Mutations in a minibinder against a MerR-type helix-turn-helix domain

The target was an HTH merR-type domain-containing protein from Bacillota.

Target sequence: MYTIKEVSERTGLSIYTLRYYDKEGLLPLVKRTPSGIRKFSDNDIAWLGLICCLKNSGMSIENIKEFMNLCLKGEETAEIRKDMLLLHKQHILQQMNELEKSLDTVNYKINHYKEIGIFHIDGDKLDAV

Starting binder sequence: QSIRELREGLSRDERRALGELFKRFKRGEEDDEDDDEADVAADAEVEAVLSLSPAAAAYYRAVMEAFSEDAMDRLFDDFLADQ

Co-folded model of the target and the binder:
Amino acid sequence: MYTIKEVSERTGLSIYTLRYYDKEGLLPLVKRTPSGIRKFSDNDIAWLGLICCLKNSGMSIENIKEFMNLCLKGEETAEIRKDMLLLHKQHILQQMNELEKSLDTVNYKINHYKEIGIFHIDGDKLDAV
Amino acid sequence: QSIRELREGLSRDERRALGELFKRFKRGEEDDEDDDEADVAADAEVEAVLSLSPAAAAYYRAVMEAFSEDAMDRLFDDFLADQ
């Protein structure tokens, strides 16, 4: 069993982030001593790794909570969990597409910078955009 | 709603209480000592702050969402320095 400080050192997550995740219900298996001190298992550290992966890729805390609760029910929820990940994958692909459009805009401006400057110069006869 | 907009919606007393809570969180990490008793005290302090108002709770959650990663710690410190 690990203290919250030991988990913070091992995961790189701040102590206040770990408390927040637990209070939001993302760490349903974390134990408490009779005095209320949090004790983490190796399983809890593995769950934190999964939480960080899903959160960093844009999954809401509500959906992460639901996914984690389904994991605790075992194999009977495997297809539901796969469907949740497929839906999340589509969200990620949409974000990648939006970034690609932004990159295209930036590339256009880089490639046409002198032309844009010629037609759009502030304080002269052409403006730069 | 942005974190600044949520903060502007708080009363002055609520802003002070939340600012002190976040400052204590950062100080507790720097002390780097036996945090087991601090862990229990922090839970009670969060519950007290969340009870102040729905606006205080919303601000707390928005800040914690923004600072759930180590890279966001510097932004958190800069935010407090703007007090």

All structures and effects on binding described here came from computational prediction, not from measurement.

The first step applied p.Glu29Asp + p.Asp43Glu + p.Met64Arg to the binder. Glu29 had rested against the target's Ser14 and Tyr16 and hydrogen-bonded to the Ile15 backbone. Asp43 had formed salt bridges with target Arg32 and Arg38, and Met64 had lain against target Tyr16 and Tyr20. The variant was predicted to bind more weakly and was set aside. It could not be placed reliably, although putting a charge between aromatic rings may have been costly.

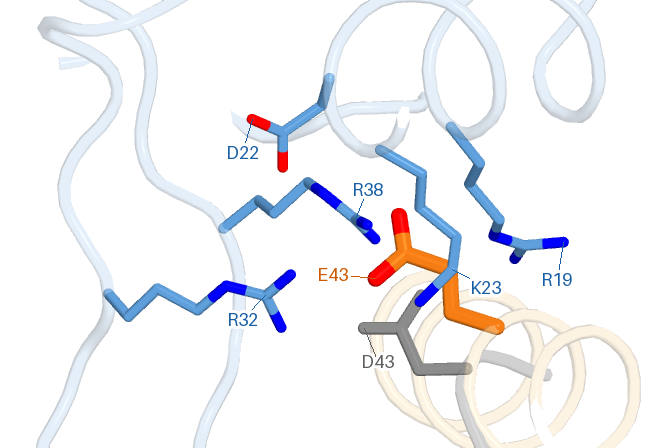
The p.Asp43Glu site near target Arg32 and Arg38, overlaid on the earlier pose, with the old side chain gray, the new one orange and target residues blue. The close-ups each come from a single predicted structure, whose polar contacts are dashed; the description keeps to bonds found in a majority of the models.

Next came p.Asp39Gln + p.Val40Thr + p.Tyr60Arg. The binder's Asp39 had paired with target Arg19 and Arg38 and touched Ile4, while Val40 had covered target Gly36 and Ile37, and Tyr60 had met target Tyr20. These mutations were predicted to impair binding. No dependable complex emerged, but losing an acid beside arginines was a plausible cause.

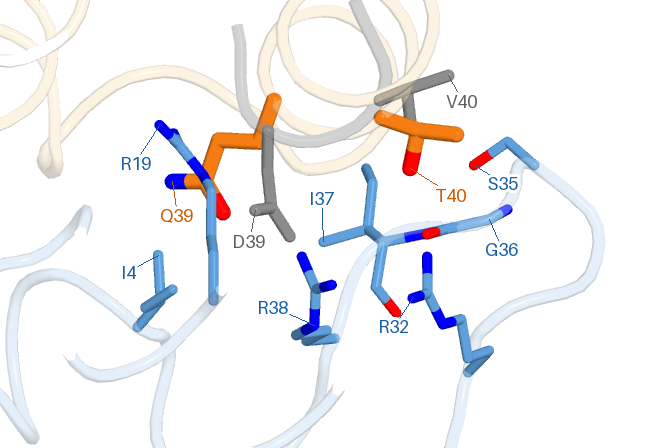
The p.Asp39Gln + p.Val40Thr sites near target Arg19, Ile37 and Arg38, overlaid on the earlier pose.

In p.Phe25Met + p.Met64Tyr + p.Phe76Tyr, the binder's Phe25 and Met64 had both touched target Tyr16, with Met64 also reaching Tyr20. Phe76 had no persistent partner. Weaker binding was predicted. The docking was uncertain, so a poor fit of the rigid ring at position 64 remained only a possibility.

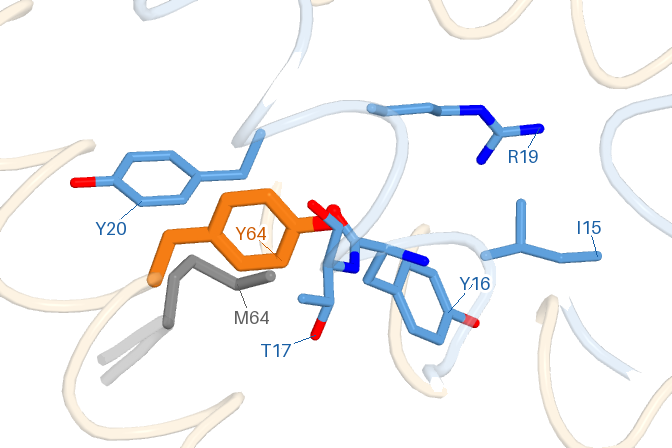
The p.Met64Tyr site with target Tyr16 and Tyr20.

Step four, p.Phe67Ile + p.Glu69Pro, concerned binder residues with only glancing contacts, Phe67 to target Ser14 and Thr17, and Glu69 to target Asn56. Predicted binding was essentially unchanged, and the starting design remained the running best. The variant's position on the target was too uncertain to interpret.

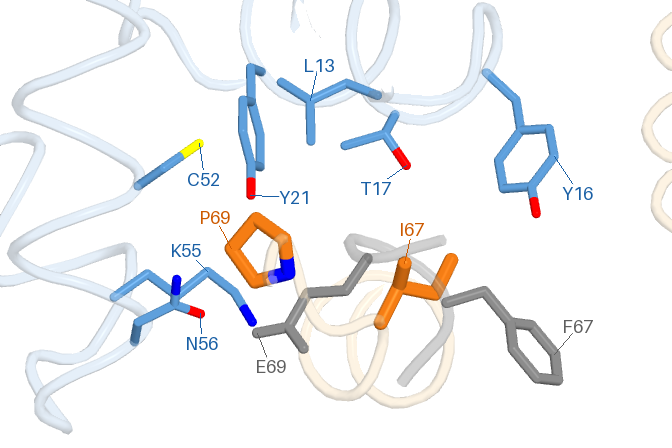
The p.Phe67Ile + p.Glu69Pro sites with target Thr17 and Asn56.

The fifth step was p.Asp39Val + p.Val46Arg + p.Glu65Asn. Asp39 had engaged target Arg19 and Arg38, and Val46 had leaned on target Lys23. Glu65 had hydrogen-bonded to target Tyr20, touched Ile61 and paired with Lys55. This design was predicted to bind more weakly. Its pose was unresolved, but removing acids and adding arginine probably suited the basic surface poorly.

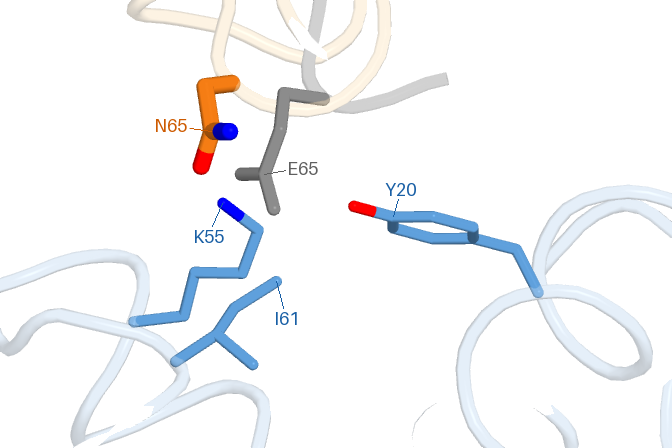
The p.Glu65Asn site near target Tyr20, Lys55 and Ile61, overlaid on the earlier pose.

With p.Ala42Ser + p.Tyr60Ile + p.Glu65Arg, the binder changed where Ala42 had touched target Arg19, Tyr60 had met Tyr20, and Glu65 had spanned Tyr20, Lys55 and Ile61. The combination was predicted to impair binding. No trustworthy arrangement was found, though the new arginine might have been repelled by target Lys55.

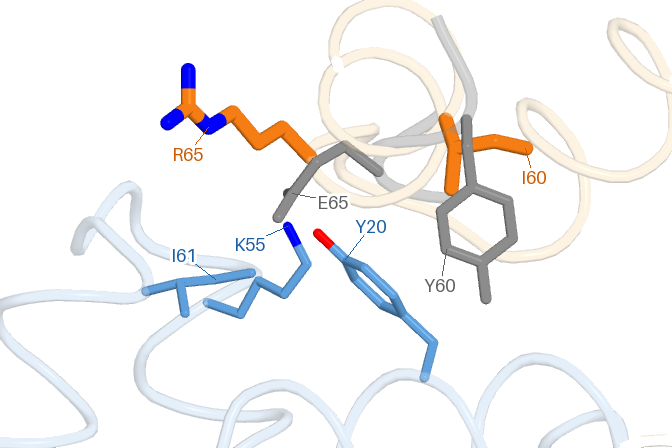
The p.Tyr60Ile + p.Glu65Arg sites near target Tyr20 and Lys55, overlaid on the earlier pose.

Step seven introduced p.Val46Thr + p.Glu47Asp + p.Glu65Val. Val46 and Glu47 had both addressed target Lys23, by packing and by charge respectively, and Glu65 had its links to target Tyr20, Lys55 and Ile61. The variant was predicted to bind far more tightly and became the running best. Thr46 and Asp47 kept hold of Lys23, while Val65 simply lay against Tyr20.

The binder also shifted. Its Asp43 gained a backbone hydrogen bond to target Lys23, and its Ala66 gained one to target Lys55, while some contacts were lost, including the salt bridge from binder Asp32 to target Lys5. The shorter side chains may have allowed better seating, but no single mutation could be credited.

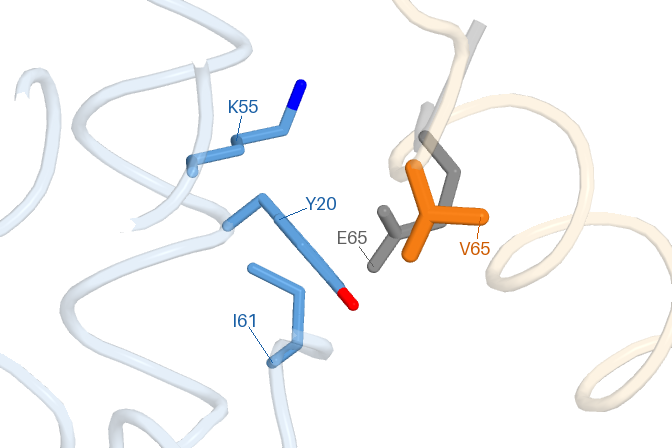
The p.Glu65Val site with target Tyr20, Lys55 and Ile61.

On that background came p.Asp36Glu + p.Met72Ile + p.Asp73Glu. Asp36 had touched target Thr3 and Ile37, Met72 had touched target Tyr16, and Asp73 had no lasting contact. Tighter binding was predicted, and all three mutations were carried forward. Glu36 added a salt bridge to target Lys39, Ile72 stayed against Tyr16, and Glu73 both packed against that tyrosine and hydrogen-bonded to it. The extra methylene of each glutamate probably brought its partner within reach.

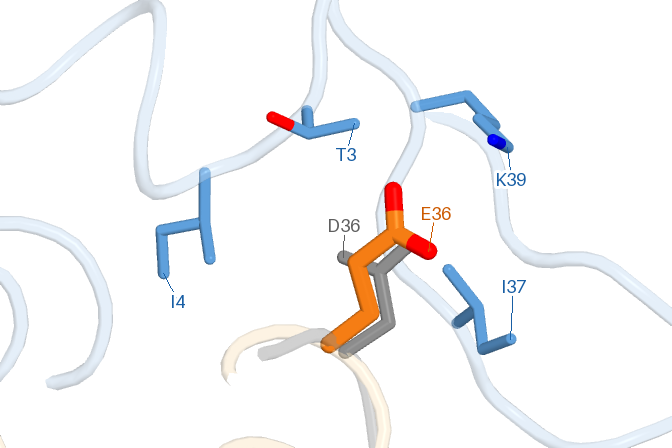
The p.Asp36Glu site with target Thr3, Ile37 and Lys39.

The ninth step combined p.Val65Ser + p.Leu75His. Val65 had rested on target Tyr20, whereas Leu75 had not engaged the target. The pair was predicted to improve binding, giving a new running best. Ser65 only grazed target Tyr20, Lys55 and Ile61, and His75 found no regular partner. The contacts did not explain the gain, though they suggested that position 65 needed little bulk.

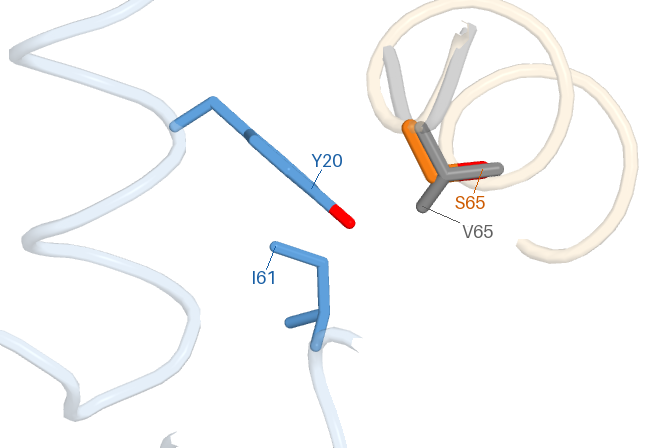
The p.Val65Ser site with target Tyr20 and Ile61.

Step ten, p.Glu29Asp + p.Met64Phe + p.Phe76Val, altered three binder residues around target Tyr16. Glu29 had also reached target Ser14 and the Ile15 backbone, and Met64 had also touched Tyr20. The design was predicted to bind much more weakly and was dropped. Phe64 still met both tyrosines, but Asp29 and Val76 lost touch with the target, and the binder's Glu69 and Ile72 lost interactions with Tyr16. The pocket around that ring had apparently loosened.

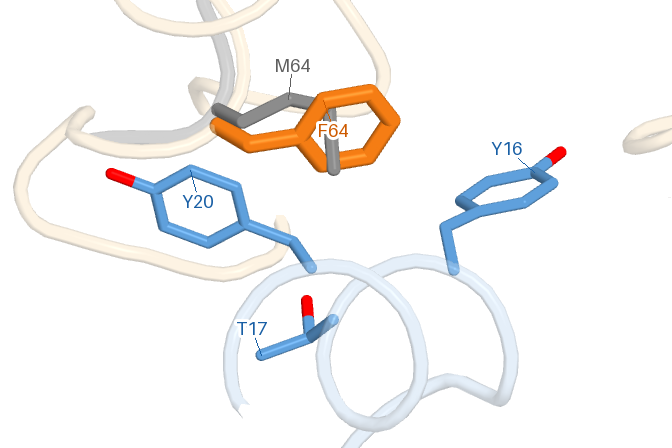
The p.Met64Phe site with target Tyr16 and Tyr20.

In p.Ile3Val + p.Ala42Thr + p.Glu73Arg, the binder's Ile3 had no steady partner, Ala42 had touched target Arg19, and Glu73 had hydrogen-bonded to target Tyr16. Predicted binding stayed about level, and the running best was retained. Thr42 kept the Arg19 contact, but Arg73 only brushed Tyr16, and binder Glu69 lost its hydrogen bond to that residue. Those particular bonds therefore seemed dispensable in this setting.

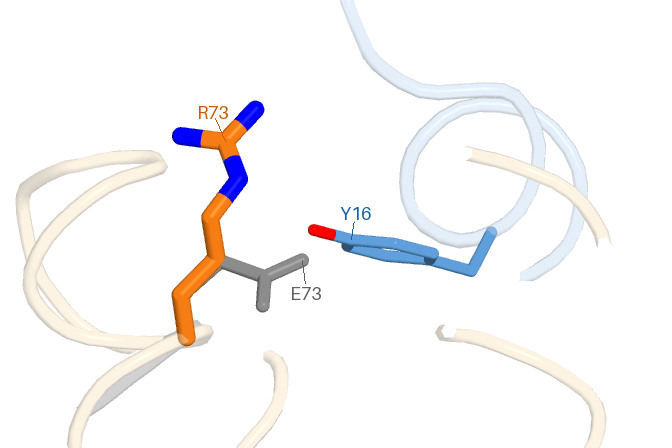
The p.Glu73Arg site with target Tyr16.

The twelfth step was p.Arg4Lys + p.Glu29Asp + p.Glu36Asp. Arg4 had made no regular contact, Glu29 had engaged target Ser14, Ile15 and Tyr16, and Glu36 had reached target Thr3, Ile37 and Lys39. These mutations were predicted to impair binding. Asp29 preserved its contacts this time, whereas Asp36 kept only Ile37. Losing the Lys39 salt bridge probably contributed, consistent with step eight, although hydrogen bonds to target Lys23 and Tyr16 also disappeared elsewhere.

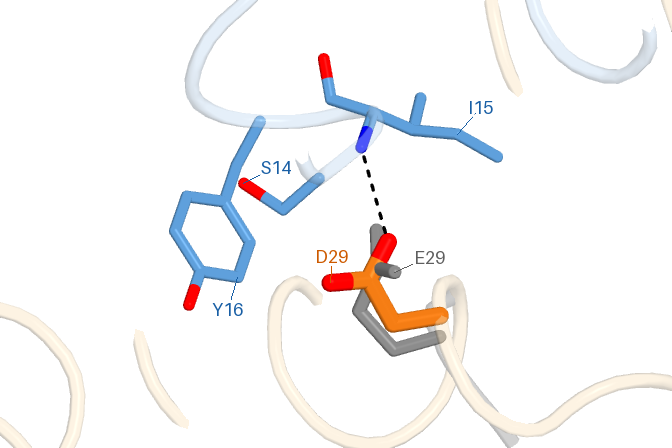
The p.Glu29Asp site with target Ser14, Ile15 and Tyr16.

Next, p.Asp47Glu + p.Glu73Lys + p.Phe76Tyr changed the binder's Asp47, which had paired with target Lys23, and its Glu73 and Phe76, which had flanked target Tyr16. Far weaker binding was predicted, and the complex lacked a reliable geometry. Because a positive charge at position 73 had been tolerated in step eleven, the longer acid at 47 or the added hydroxyl at 76 seemed likelier causes.

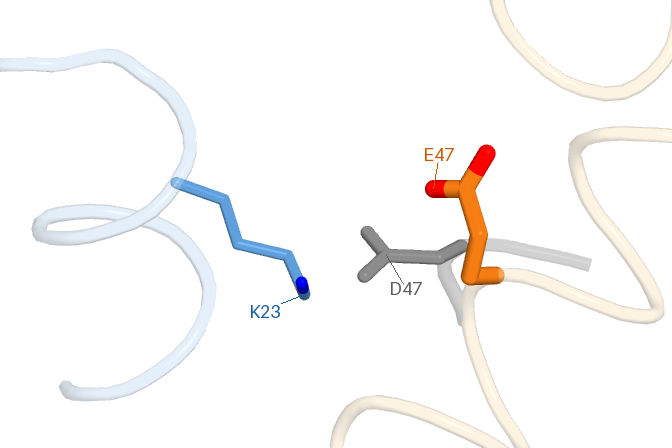
The p.Asp47Glu site near target Lys23, overlaid on the earlier pose.

Step fourteen tested p.Glu29Leu + p.Tyr60Phe + p.Phe76Tyr. Glu29 had hydrogen-bonded to the target's Ile15 backbone, Tyr60 had lain against target Tyr20, and Phe76 against target Tyr16. The set was predicted to impair binding severely. No convincing pose was obtained. Leucine could not have accepted the backbone hydrogen bond, but the hydroxyl removed at 60 or added at 76 might equally have mattered.

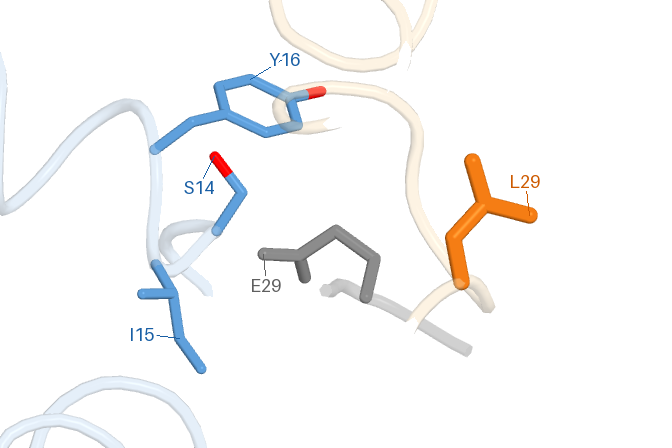
The p.Glu29Leu site near target Ser14, Ile15 and Tyr16, overlaid on the earlier pose.

In p.Asp47Glu + p.Met64Arg + p.Arg74Lys, Asp47 had held target Lys23, Met64 had touched target Tyr16 and Tyr20, and Arg74 had no stable partner. This variant was predicted to bind much more weakly, with its placement left in doubt. Both interface mutations had appeared in earlier unfavorable combinations, which suggested, without isolating either, preferences for a short acid at 47 and an uncharged chain at 64.

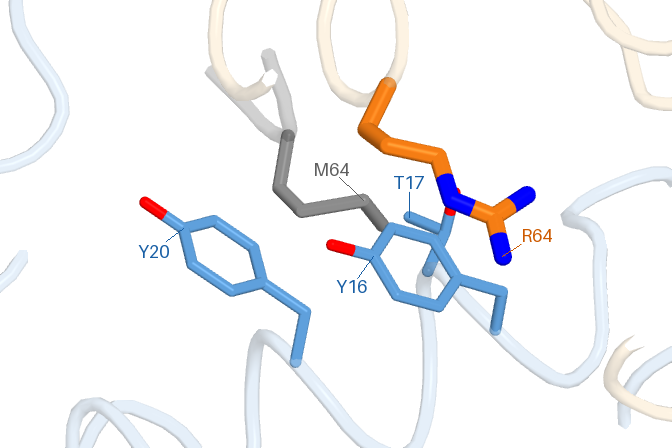
The p.Met64Arg site with target Tyr16 and Tyr20.

Step sixteen brought p.Phe67Met + p.Glu69Lys + p.Phe76Leu. Phe67 had skimmed target Lys55 and Asn56, Glu69 had hydrogen-bonded to target Ser14, Tyr16 and Thr17, and Phe76 had rested on Tyr16. Binding was predicted to weaken. Met67 and Leu76 kept similar contacts, but Lys69 made only fleeting ones. In this pose the target's hydroxyl groups probably favored a carboxylate acceptor, even though position 69 had been peripheral in the starting design.

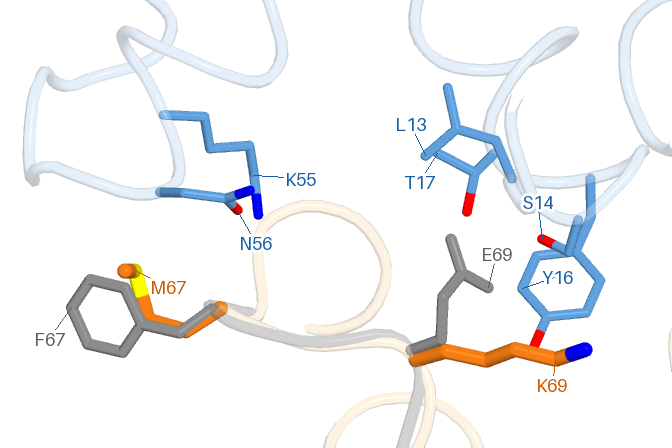
The p.Phe67Met + p.Glu69Lys sites with target Ser14, Tyr16, Thr17, Lys55 and Asn56.

Then came p.Asp32Arg + p.Asp43Glu. In the running best, Asp32 formed a salt bridge with target Lys5, and Asp43 paired with target Lys23, Arg32 and Arg38. The two mutations were predicted to impair binding greatly. The binder's new Arg32 left Lys5 for target Ile15, and Glu43 kept the target arginines but lost Lys23. Distant bonds to target Lys39 and Tyr16 also vanished, suggesting that the reversed charge, the longer acid or both had disturbed the whole fit.

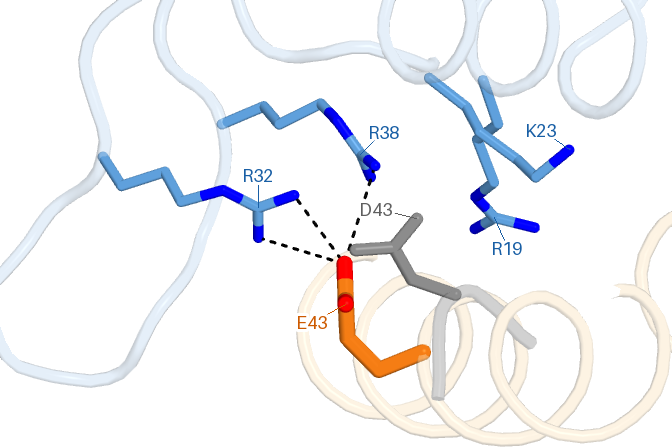
The p.Asp43Glu site with target Lys23, Arg32 and Arg38.

Step eighteen was p.Asp35Ser + p.Asp39Phe + p.Val40Ile. Asp35 had paired with target Lys5, Asp39 with target Arg19 and Arg38, and Val40 had covered target Gly36 and Ile37. The variant was predicted to bind more weakly and was not kept. Ser35 disengaged, Phe39 lay against target Ile4 and Ile37, and Ile40 touched target Ser35 and Ile37. Binder Asp43 picked up Arg19, but this and the new nonpolar packing apparently did not repay the lost salt bridges.

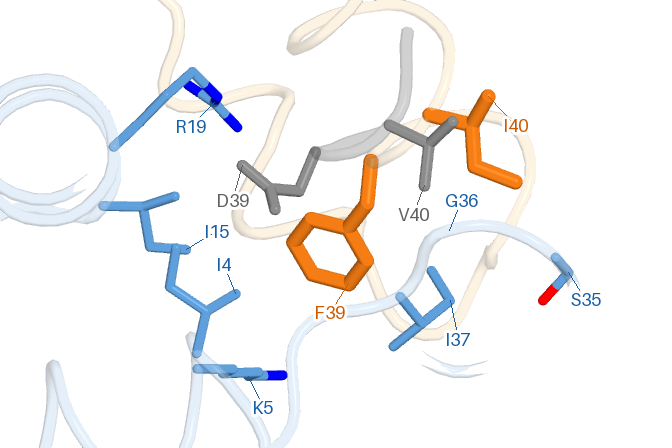
The p.Asp39Phe + p.Val40Ile sites with target Ile4, Arg19 and Ile37.

The best design overall came from step nine and carried p.Asp36Glu + p.Val46Thr + p.Glu47Asp + p.Glu65Ser + p.Met72Ile + p.Asp73Glu + p.Leu75His. It was predicted to bind far more tightly than the starting design, with a confidently modelled interface.

Final binder sequence: QSIRELREGLSRDERRALGELFKRFKRGEEDDEDDEEADVAADAETDAVLSLSPAAAAYYRAVMSAFSEDAIERHFDDFLADQ

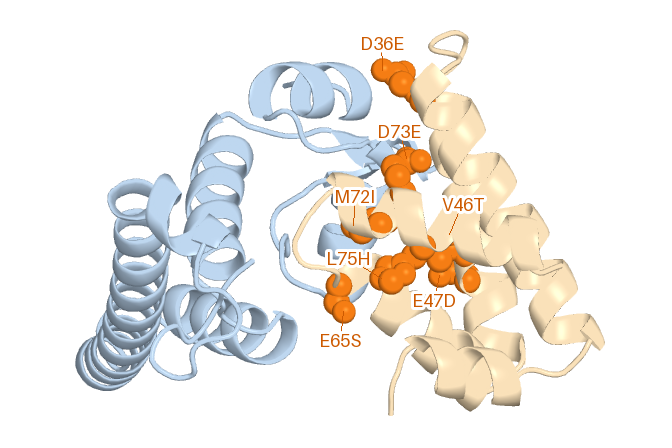
The final complex, with the target pale blue, the binder pale orange and side chains that differ from the start shown as orange spheres.

The predictions favored a binder that met the target's basic surface with acids of suitable length. Aspartates at binder positions 32 and 35 faced target Lys5, glutamate at 36 reached Lys39, and aspartates at 39, 43 and 47 served Arg19, Lys23, Arg32 and Arg38. Around target Tyr16 and Tyr20, the favored arrangement was aromatic and nonpolar packing from binder Phe25, Tyr60, Met64, Ile72 and Phe76. Binder Glu29 and Glu69 supplied hydrogen bonds to the target's stretch from Ser14 to Thr17, and position 65 did best with a small, uncharged residue.

The predictions disfavored combinations that removed or reversed the acids facing the basic surface, lengthened those at 43 and 47, shortened or replaced Glu29, shortened Glu36, put a charge or ring at 64, or replaced Tyr60 or Phe76. Positions 42 and 73 appeared more forgiving. Since every step changed several residues, these preferences remained inferences from combinations.